Designing a minibinder against a Ferrimonas thioester dehydrase

The target was a thioester dehydrase from Ferrimonas, or possibly one domain of it, and the binder was a 91-residue miniprotein.

Target sequence: MFKNVEPDWLAESQQEDQWILTLKAPANLDYFRGHFTDTPVLPGVVQIHWAIRQAQLRFAAPQQVARLEVVKFQQLLRPEEQVQLVFGPLVNNKLSFSYQQGERRFSSGRIQFVEHSE

Starting binder sequence: QKLSFLLEIPPLLKNLPGELVEILHRDKNGKPTEMEVEHFPNKTPKSVRVEGNKVILTTDKEEKTFKVEKGAHFIVYDLDKQKIVAEITVQ

Predicted structure:
């Protein structure tokens, strides 16, 4: 059973149509166990999951997601990393996200929400 | 090739359909380098096999090939069924 499944959410700010969330991935996250035994790395699916959940809490977007676009994982996110999850803007039911630390890009992608009446 | 580890599927990505593939890449020395994630919203995974330096994913609609180095870790998620359908460490 998974018990430690949330990052440490440290700060948040909203600037115009963007959100910037500061988080730390604590070493005791259950997602590091078995992924991978010799190389603890935050799973890409977990990064995407957190991004979708936070996007749904902060933007007036449909609950359903149709697809992910241009998803890139350029650097591995390791235990105890403190990073920023940056959103925005939401345009035509598409929302870009990025996990980054200054100029370092860990991952990015675009969430395509289901269009209304589709 | 090795199918296993006991990564349970948590209730992740319930609002996302189809198939998701995650690859941890390694260089020729076995050092982890990057992760690749691909989402296929309209496909269902059928099988995965390794041929040399390639991982070949067969879906209900097409076959996809990913070039990998030894030690790469490959995971296939069936998001509609909310389960891992393949886990491979490339030997």
């Amino acid at each position: 059973m998974f018990k430690n499944v949330e990052p440490d959410w440290l700060a948040e700010s909203q600037q115009e149509d963007q959100w910037i969330l500061t988080l730390k991935a604590p070493a005791n996250l259950d997602y590091f166990r078995g992924h991978f035994t010799d190389t603890p790395v935050l799973p890409g699916v977990v990064q995407i999951h957190w991004a979708i959940r936070q996007a749904q809490l902060r933007f007036a977007a449909p609950q359903q997601v149709a697809r992910l676009e241009v998803v890139k994982f350029q650097q591995l996110l390791r235990p105890e990393e403190q990073v920023q999850l940056v959103f925005g803007p939401l345009v035509n039911n598409k929302l870009s996200f990025s996990y980054q630390q200054g100029e370092r890009r860990f991952s990015s992608g675009r969430i395509q929400f289901v269009e209304h009446s589709e | 090739q090795k199918l296993s580890f006991l990564l349970e599927i948590p209730p992740l990505l319930k609002n996302l359909p189809g198939e998701l593939v995650e690859i941890l890449h390694r260089d020729k020395n076995g050092k982890p380098t990057e992760m690749e994630v691909e989402h296929f919203p309209n496909k269902t995974p059928k099988s995965v096999r390794v041929e040399g330096n390639k991982v070949i994913l067969t879906t209900d609609k097409e076959e996809k090939t990913f070039k990998v180095e030894k030690g790469a870790h490959f995971i296939v998620y069936d998001l509609d069924k909310q389960k891992i359908v393949a886990e491979i460490t490339v030997q």

The site on the target comprised a helical stretch from G44 to Q56, a strand around R67 and L68, and loops that included H35, P43, V65 and F73. All structures and effects on binding described here were computed predictions, not measurements. Each variant was made from the best design so far and compared with it.

1. L12A was predicted to improve binding. In the binder's first helix, leucine had rested against target Y31 and H49. Alanine kept H49, met I52 and formed a backbone hydrogen bond to H49, while binder P11 also came against that histidine. The smaller side chain probably let the helix sit closer. This variant became the best design so far.

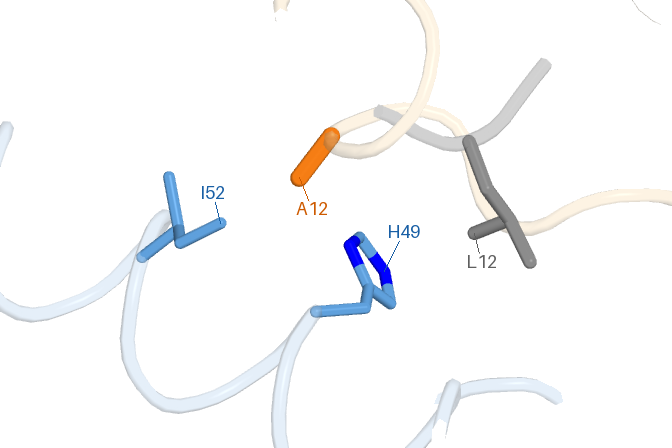
L12A beside target H49 and I52, with the old side chain in gray, the new one in orange and target residues in blue. Here and below, any dashes link polar atoms that lie close in one sampled model; the description keeps to bonds found in a majority of the models.

2. Due to M35Y, the modelled interaction was undermined. Methionine, on the binder's second strand, had touched target V41, P43, F73 and L76 and shared a backbone hydrogen bond with F73. Tyrosine bonded to target H35 and the G44 backbone but lost F73 entirely. The rigid ring may have been accommodated at the expense of the main-chain pairing.

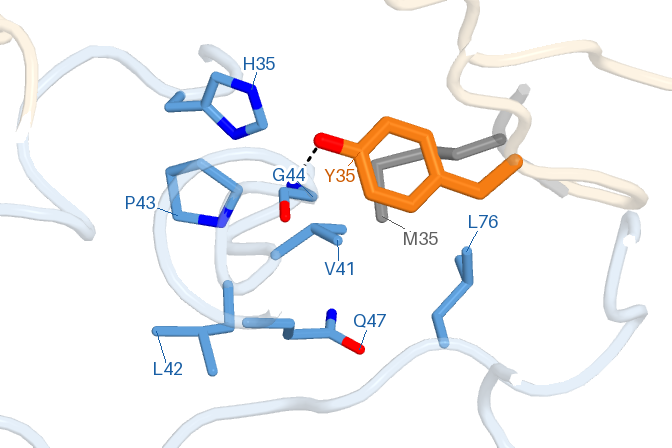
M35Y with target H35, V41, P43, G44 and L76.

3. For the variant with F5A, L7N and M35F, binding was expected to be weaker than in the best design so far. Binder position 5 had no lasting contact either way, while asparagine at 7 gave up target F2. Phenylalanine at 35 still touched target F73 but, like tyrosine, lost the backbone bond to it. That repeated loss suggested a poor fit for rings, although the substitutions shared the result.

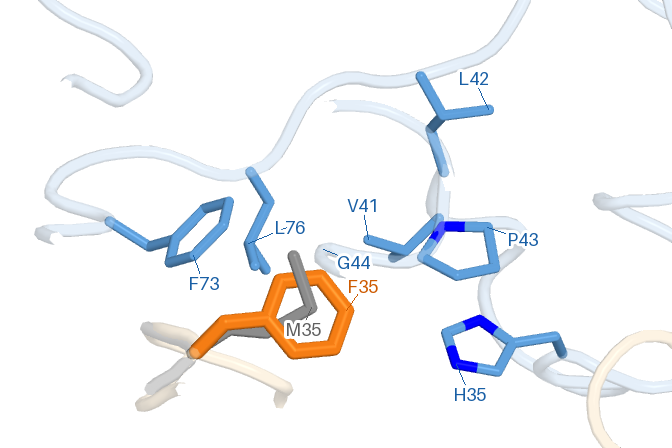
M35F with target H35, V41, L42, P43, F73 and L76.

4. E22A was predicted to weaken binding. From the binder's first strand, glutamate had hydrogen-bonded to target H35 and the backbone of G44. Alanine could reach neither, and fresh contacts from binder F5 and L6 apparently did not compensate for the missing polar anchor.

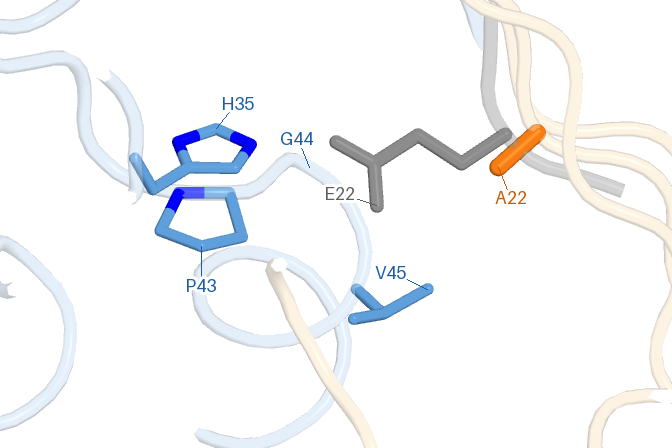
E22A with target H35, P43, G44 and V45.

5. With L16R, the computed interaction was severely undermined. Leucine, in the loop after the binder's first helix, had lain against target V65 and L68. Arginine retained only V65, and neighbouring binder N15 lost target Q63, Q64 and its backbone bond to V65. A long, charged side chain probably suited this hydrophobic patch poorly.

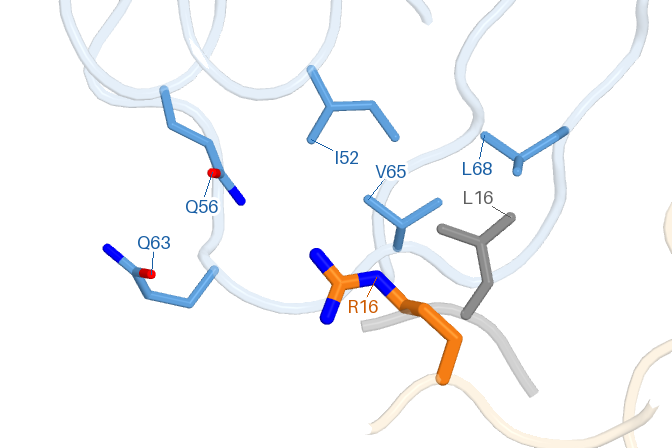
L16R with target I52, Q56, Q63, V65 and L68.

6. For the variant with F5Y, L7F and M35Q, we expected stronger binding than in the best design so far. Binder Y5 made no lasting contact. In the same loop, F7 spread across target F2, Y31, P43 and V45, where leucine had reached only F2. Binder Q35 kept the main-chain pairing with target F73 and added hydrogen bonds to the backbones of L42 and G44, as a flexible amide can. Both gains were plausible causes, but neither was isolated. All three substitutions were carried forward in the new best design so far.

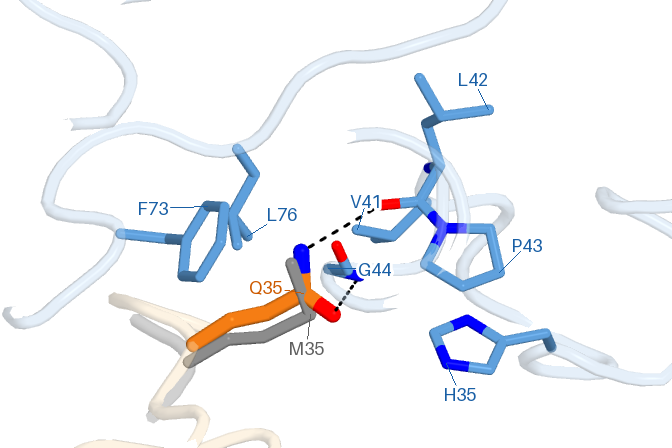
M35Q with target V41, L42, P43, G44 and F73.

7. I9V was predicted to weaken binding. Neither side chain at this binder loop position held a contact with the target. However, binder L3, E8 and P10 lost contacts with target G34, M1 and Y31, respectively, so the effect may have come indirectly through the shape of the loop.

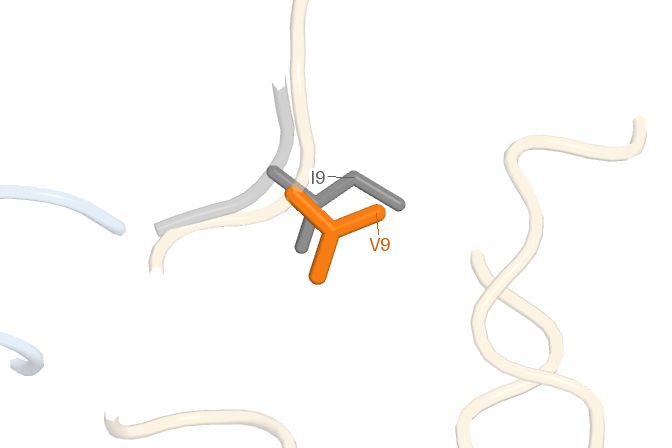
I9V, with no target residue close enough to be drawn.

8. Due to L6F, I84V and T89I, the modelled interaction was undermined. Binder residue 6 only grazed target F2 before and after, and positions 84 and 89, on the seventh strand, stayed clear of the target. Binder L3, P10 and L20 lost target G34, Y31 and V45, respectively, but the contacts did not reveal which substitution was responsible.

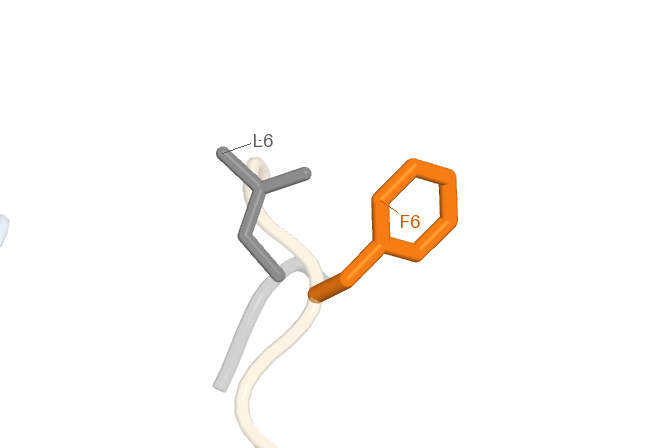
L6F, with no target residue near enough to be shown.

9. For the L6M variant, binding was expected to be on par with the best design so far. Methionine merely brushed target F2, as leucine had, consistent with a peripheral loop position. The substitution was not kept.

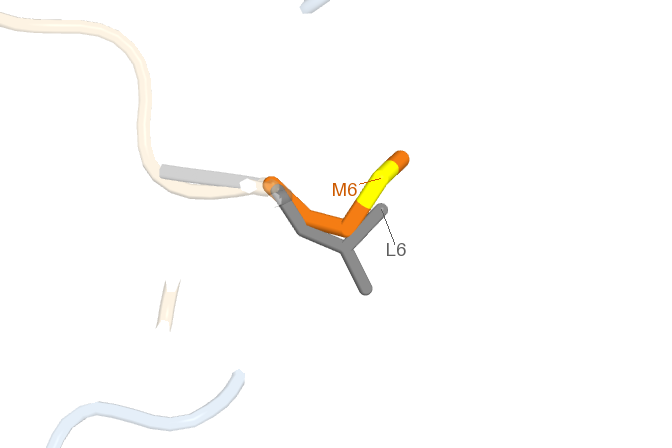
L6M, with no target residue within drawing distance.

10. L16I was predicted to have essentially no effect on binding. Isoleucine preserved the contacts with target V65 and L68, suggesting that the patch accepted either branching pattern in an aliphatic side chain of this size. The binder retained leucine.

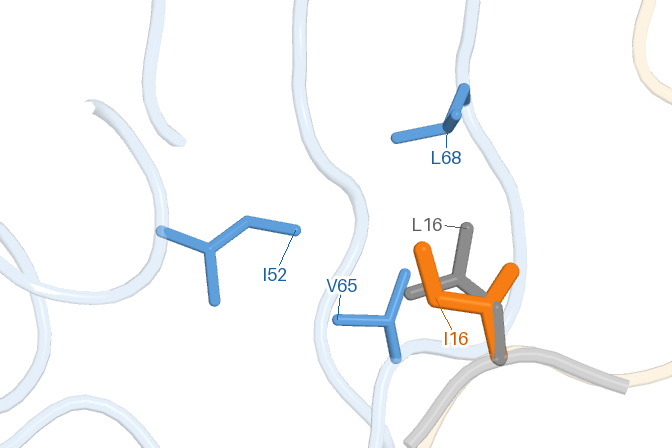
L16I with target I52, V65 and L68.

11. With P10S, P32M and E34Y, the computed interaction was undermined. Binder P10 had nestled among target Y31, V45, V46 and H49, whereas serine met only H49, albeit with a hydrogen bond. Methionine at binder loop position 32 exchanged target L76 for F36, and tyrosine at 34, on the second strand, forfeited a salt bridge to target K72. Lost hydrophobic contact and lost charge pairing could both have contributed.

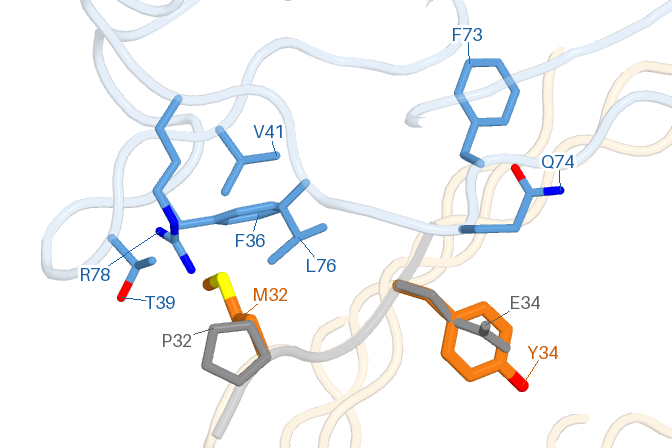
P32M and E34Y with target F36, T39, F73, Q74 and L76.

12. For the variant with E22L, P32I and H39I, binding was expected to be far weaker than in the best design so far. No reliable placement of the binder emerged, so the new contacts were unknown. The substitutions removed side chains that had hydrogen-bonded to target H35 and G44 (binder E22) and L68 (binder H39), along with a proline that had touched target T39 and L76. Stripping two polar anchors at once was a plausible cause.

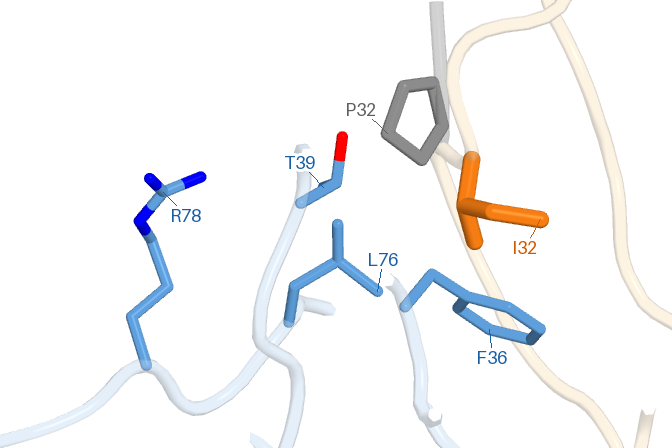
P32I with target F36, T39, L76 and R78.

13. L6Y, L16F and E36Y were together predicted to weaken binding. Binder positions 6 and 36 remained at the fringe of the interface. Phenylalanine at 16 kept target V65 and L68 and added I52, yet binder E22 lost target V45 and binder Q35 lost target V41. The bulkier ring might have nudged the binder aside, though its part was not isolated.

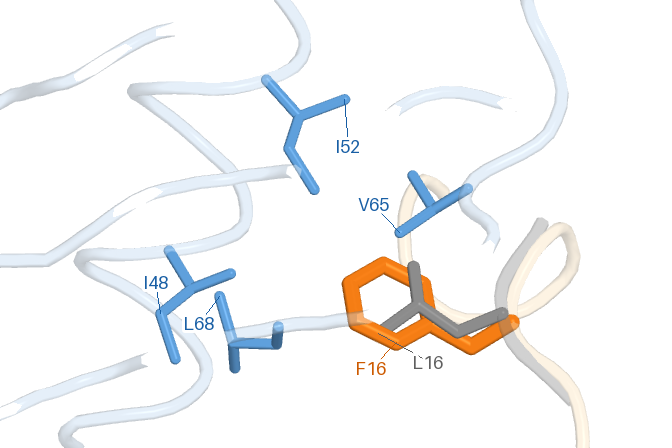
L16F with target I48, I52, V65 and L68.

14. Due to L16N, the modelled interaction was undermined. Asparagine stayed against target V65 but lost L68, just as arginine had. Since isoleucine had kept both and left the prediction unchanged, the patch appeared to favor a nonpolar side chain spanning the two.

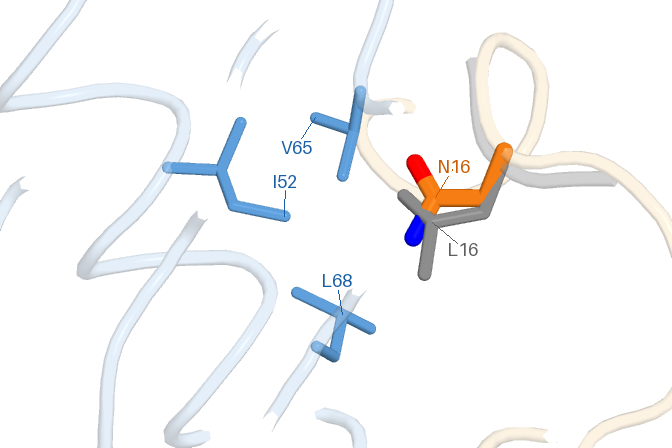
L16N with target I52, V65 and L68.

15. For the variant with P10I, P32L and H39M, we expected much weaker binding than in the best design so far. Isoleucine at binder position 10 lost target V45 and V46, and leucine at 32 traded target L76 for F36. Methionine at 39, on the second strand, still lay along target R67 and L68 but lacked histidine's hydrogen bond to the L68 backbone. Binder F7 also lost target F2 and Y31. Hydrophobicity alone seemed a poor replacement for proline's shape or histidine's polarity.

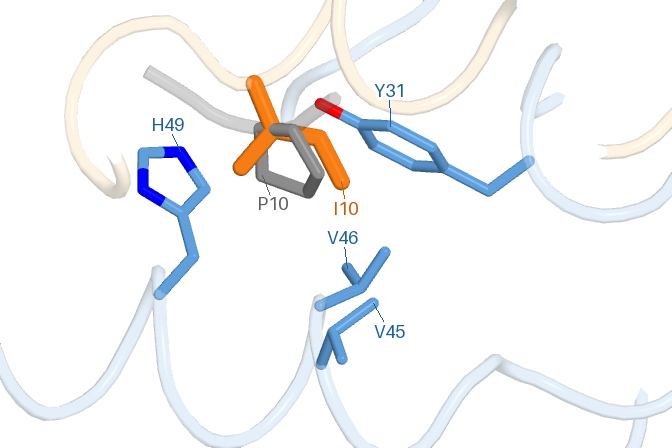
P10I with target Y31, V45, V46 and H49.

16. H39I on its own was predicted to weaken binding greatly. Isoleucine touched target L68 but lost both R67 and the hydrogen bond to the L68 backbone. The exposed edge of a strand offers main-chain polar groups that a hydrocarbon cannot satisfy. Loss of this bond may therefore also have contributed in variants 12 and 15.

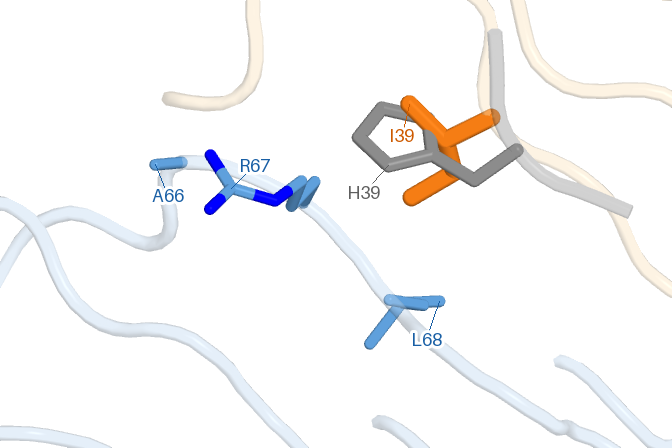
H39I with target A66, R67 and L68.

17. With L3F, N15Q and L20Q, the computed interaction was badly undermined. Phenylalanine at binder position 3 scarcely reached target G34, which leucine had contacted. Glutamine at 15 bonded to target Q56 but lost Q63, Q64 and the backbone bond to V65. Glutamine at 20, on the first strand, only skimmed target V45, a nonpolar partner better suited to leucine. Binder F7 also left target Y31, P43 and V45, and no single cause could be separated.

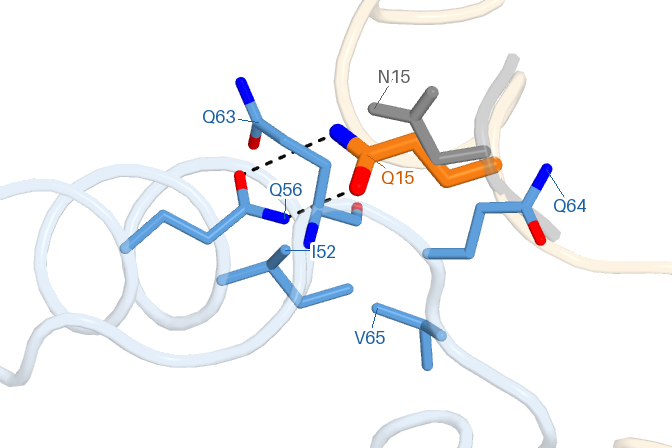
N15Q with target Q56, Q63, Q64 and V65.

18. For the variant with N15Y, E36Q and P41E, binding was expected to match that of the best design so far. Tyrosine at binder position 15 lay against target Q56 and Q63, kept the backbone bond to V65 and added one to Q64. Binder residue 36 lost its marginal contacts, and glutamate at loop position 41 settled against target R67. The main-chain bond at 15 may have mattered more than the side chain. None of the three was kept.

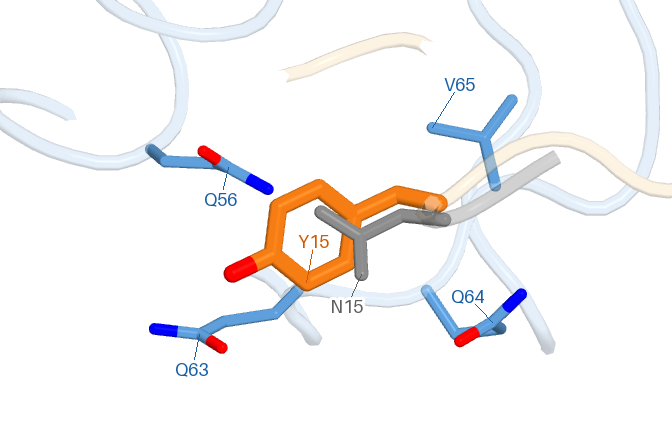
N15Y with target Q56, Q63, Q64 and V65.

19. E34M, E36L and Y77E were together predicted to weaken binding sharply. Methionine at binder position 34 touched target K72 but could not form glutamate's salt bridge, and leucine at 36 stayed marginal. On the sixth strand, glutamate at 77 lost tyrosine's contact with target V45, while binder F7 lost target Y31 and P43. Removing a charge pair and replacing a ring beside valine with an acid were both plausible causes.

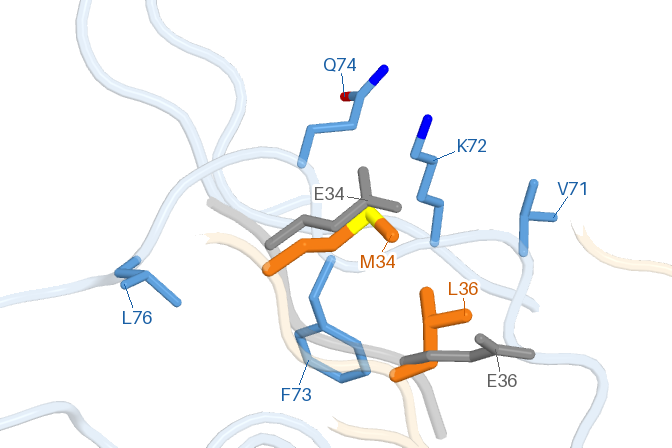
E34M and E36L with target V71, K72, F73, Q74 and L76.

The best design overall was variant 6, which carried F5Y, L7F, L12A and M35Q and was predicted to bind better than the starting design, with a confidently modelled interface.

Final binder sequence: QKLSYLFEIPPALKNLPGELVEILHRDKNGKPTEQEVEHFPNKTPKSVRVEGNKVILTTDKEEKTFKVEKGAHFIVYDLDKQKIVAEITVQ

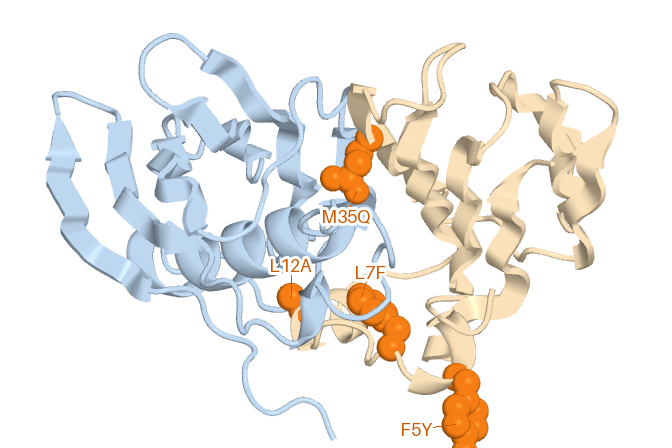
The whole final complex, with the target in pale blue, the binder in pale orange and the side chains that differ from the start as orange spheres.

For this target, the predictions favored hydrophobic contact around the helix bearing V45 and H49, flanked by hydrogen bonds to exposed backbone. Single substitutions gave the clearest guidance. The binder fared best with a small residue at 12 against target H49, leucine or isoleucine at 16 across target V65 and L68, glutamate at 22 for target H35 and G44, and histidine at 39 for the target L68 backbone. Isoleucine was preferred to valine at binder position 9, despite making no lasting contact.

Combined substitutions supported, less certainly, an aromatic ring at binder position 7, proline at 10, and L20 and Y77, all touching target V45. They also pointed to a flexible amide at 35, glutamate at 34 opposite target K72, and preserved main-chain bonds from binder 15 to target V65 and from binder 35 to target F73. The predictions argued against rings at binder position 35, polar or charged side chains at 16, and nonpolar replacements for the anchors at 22 and 39.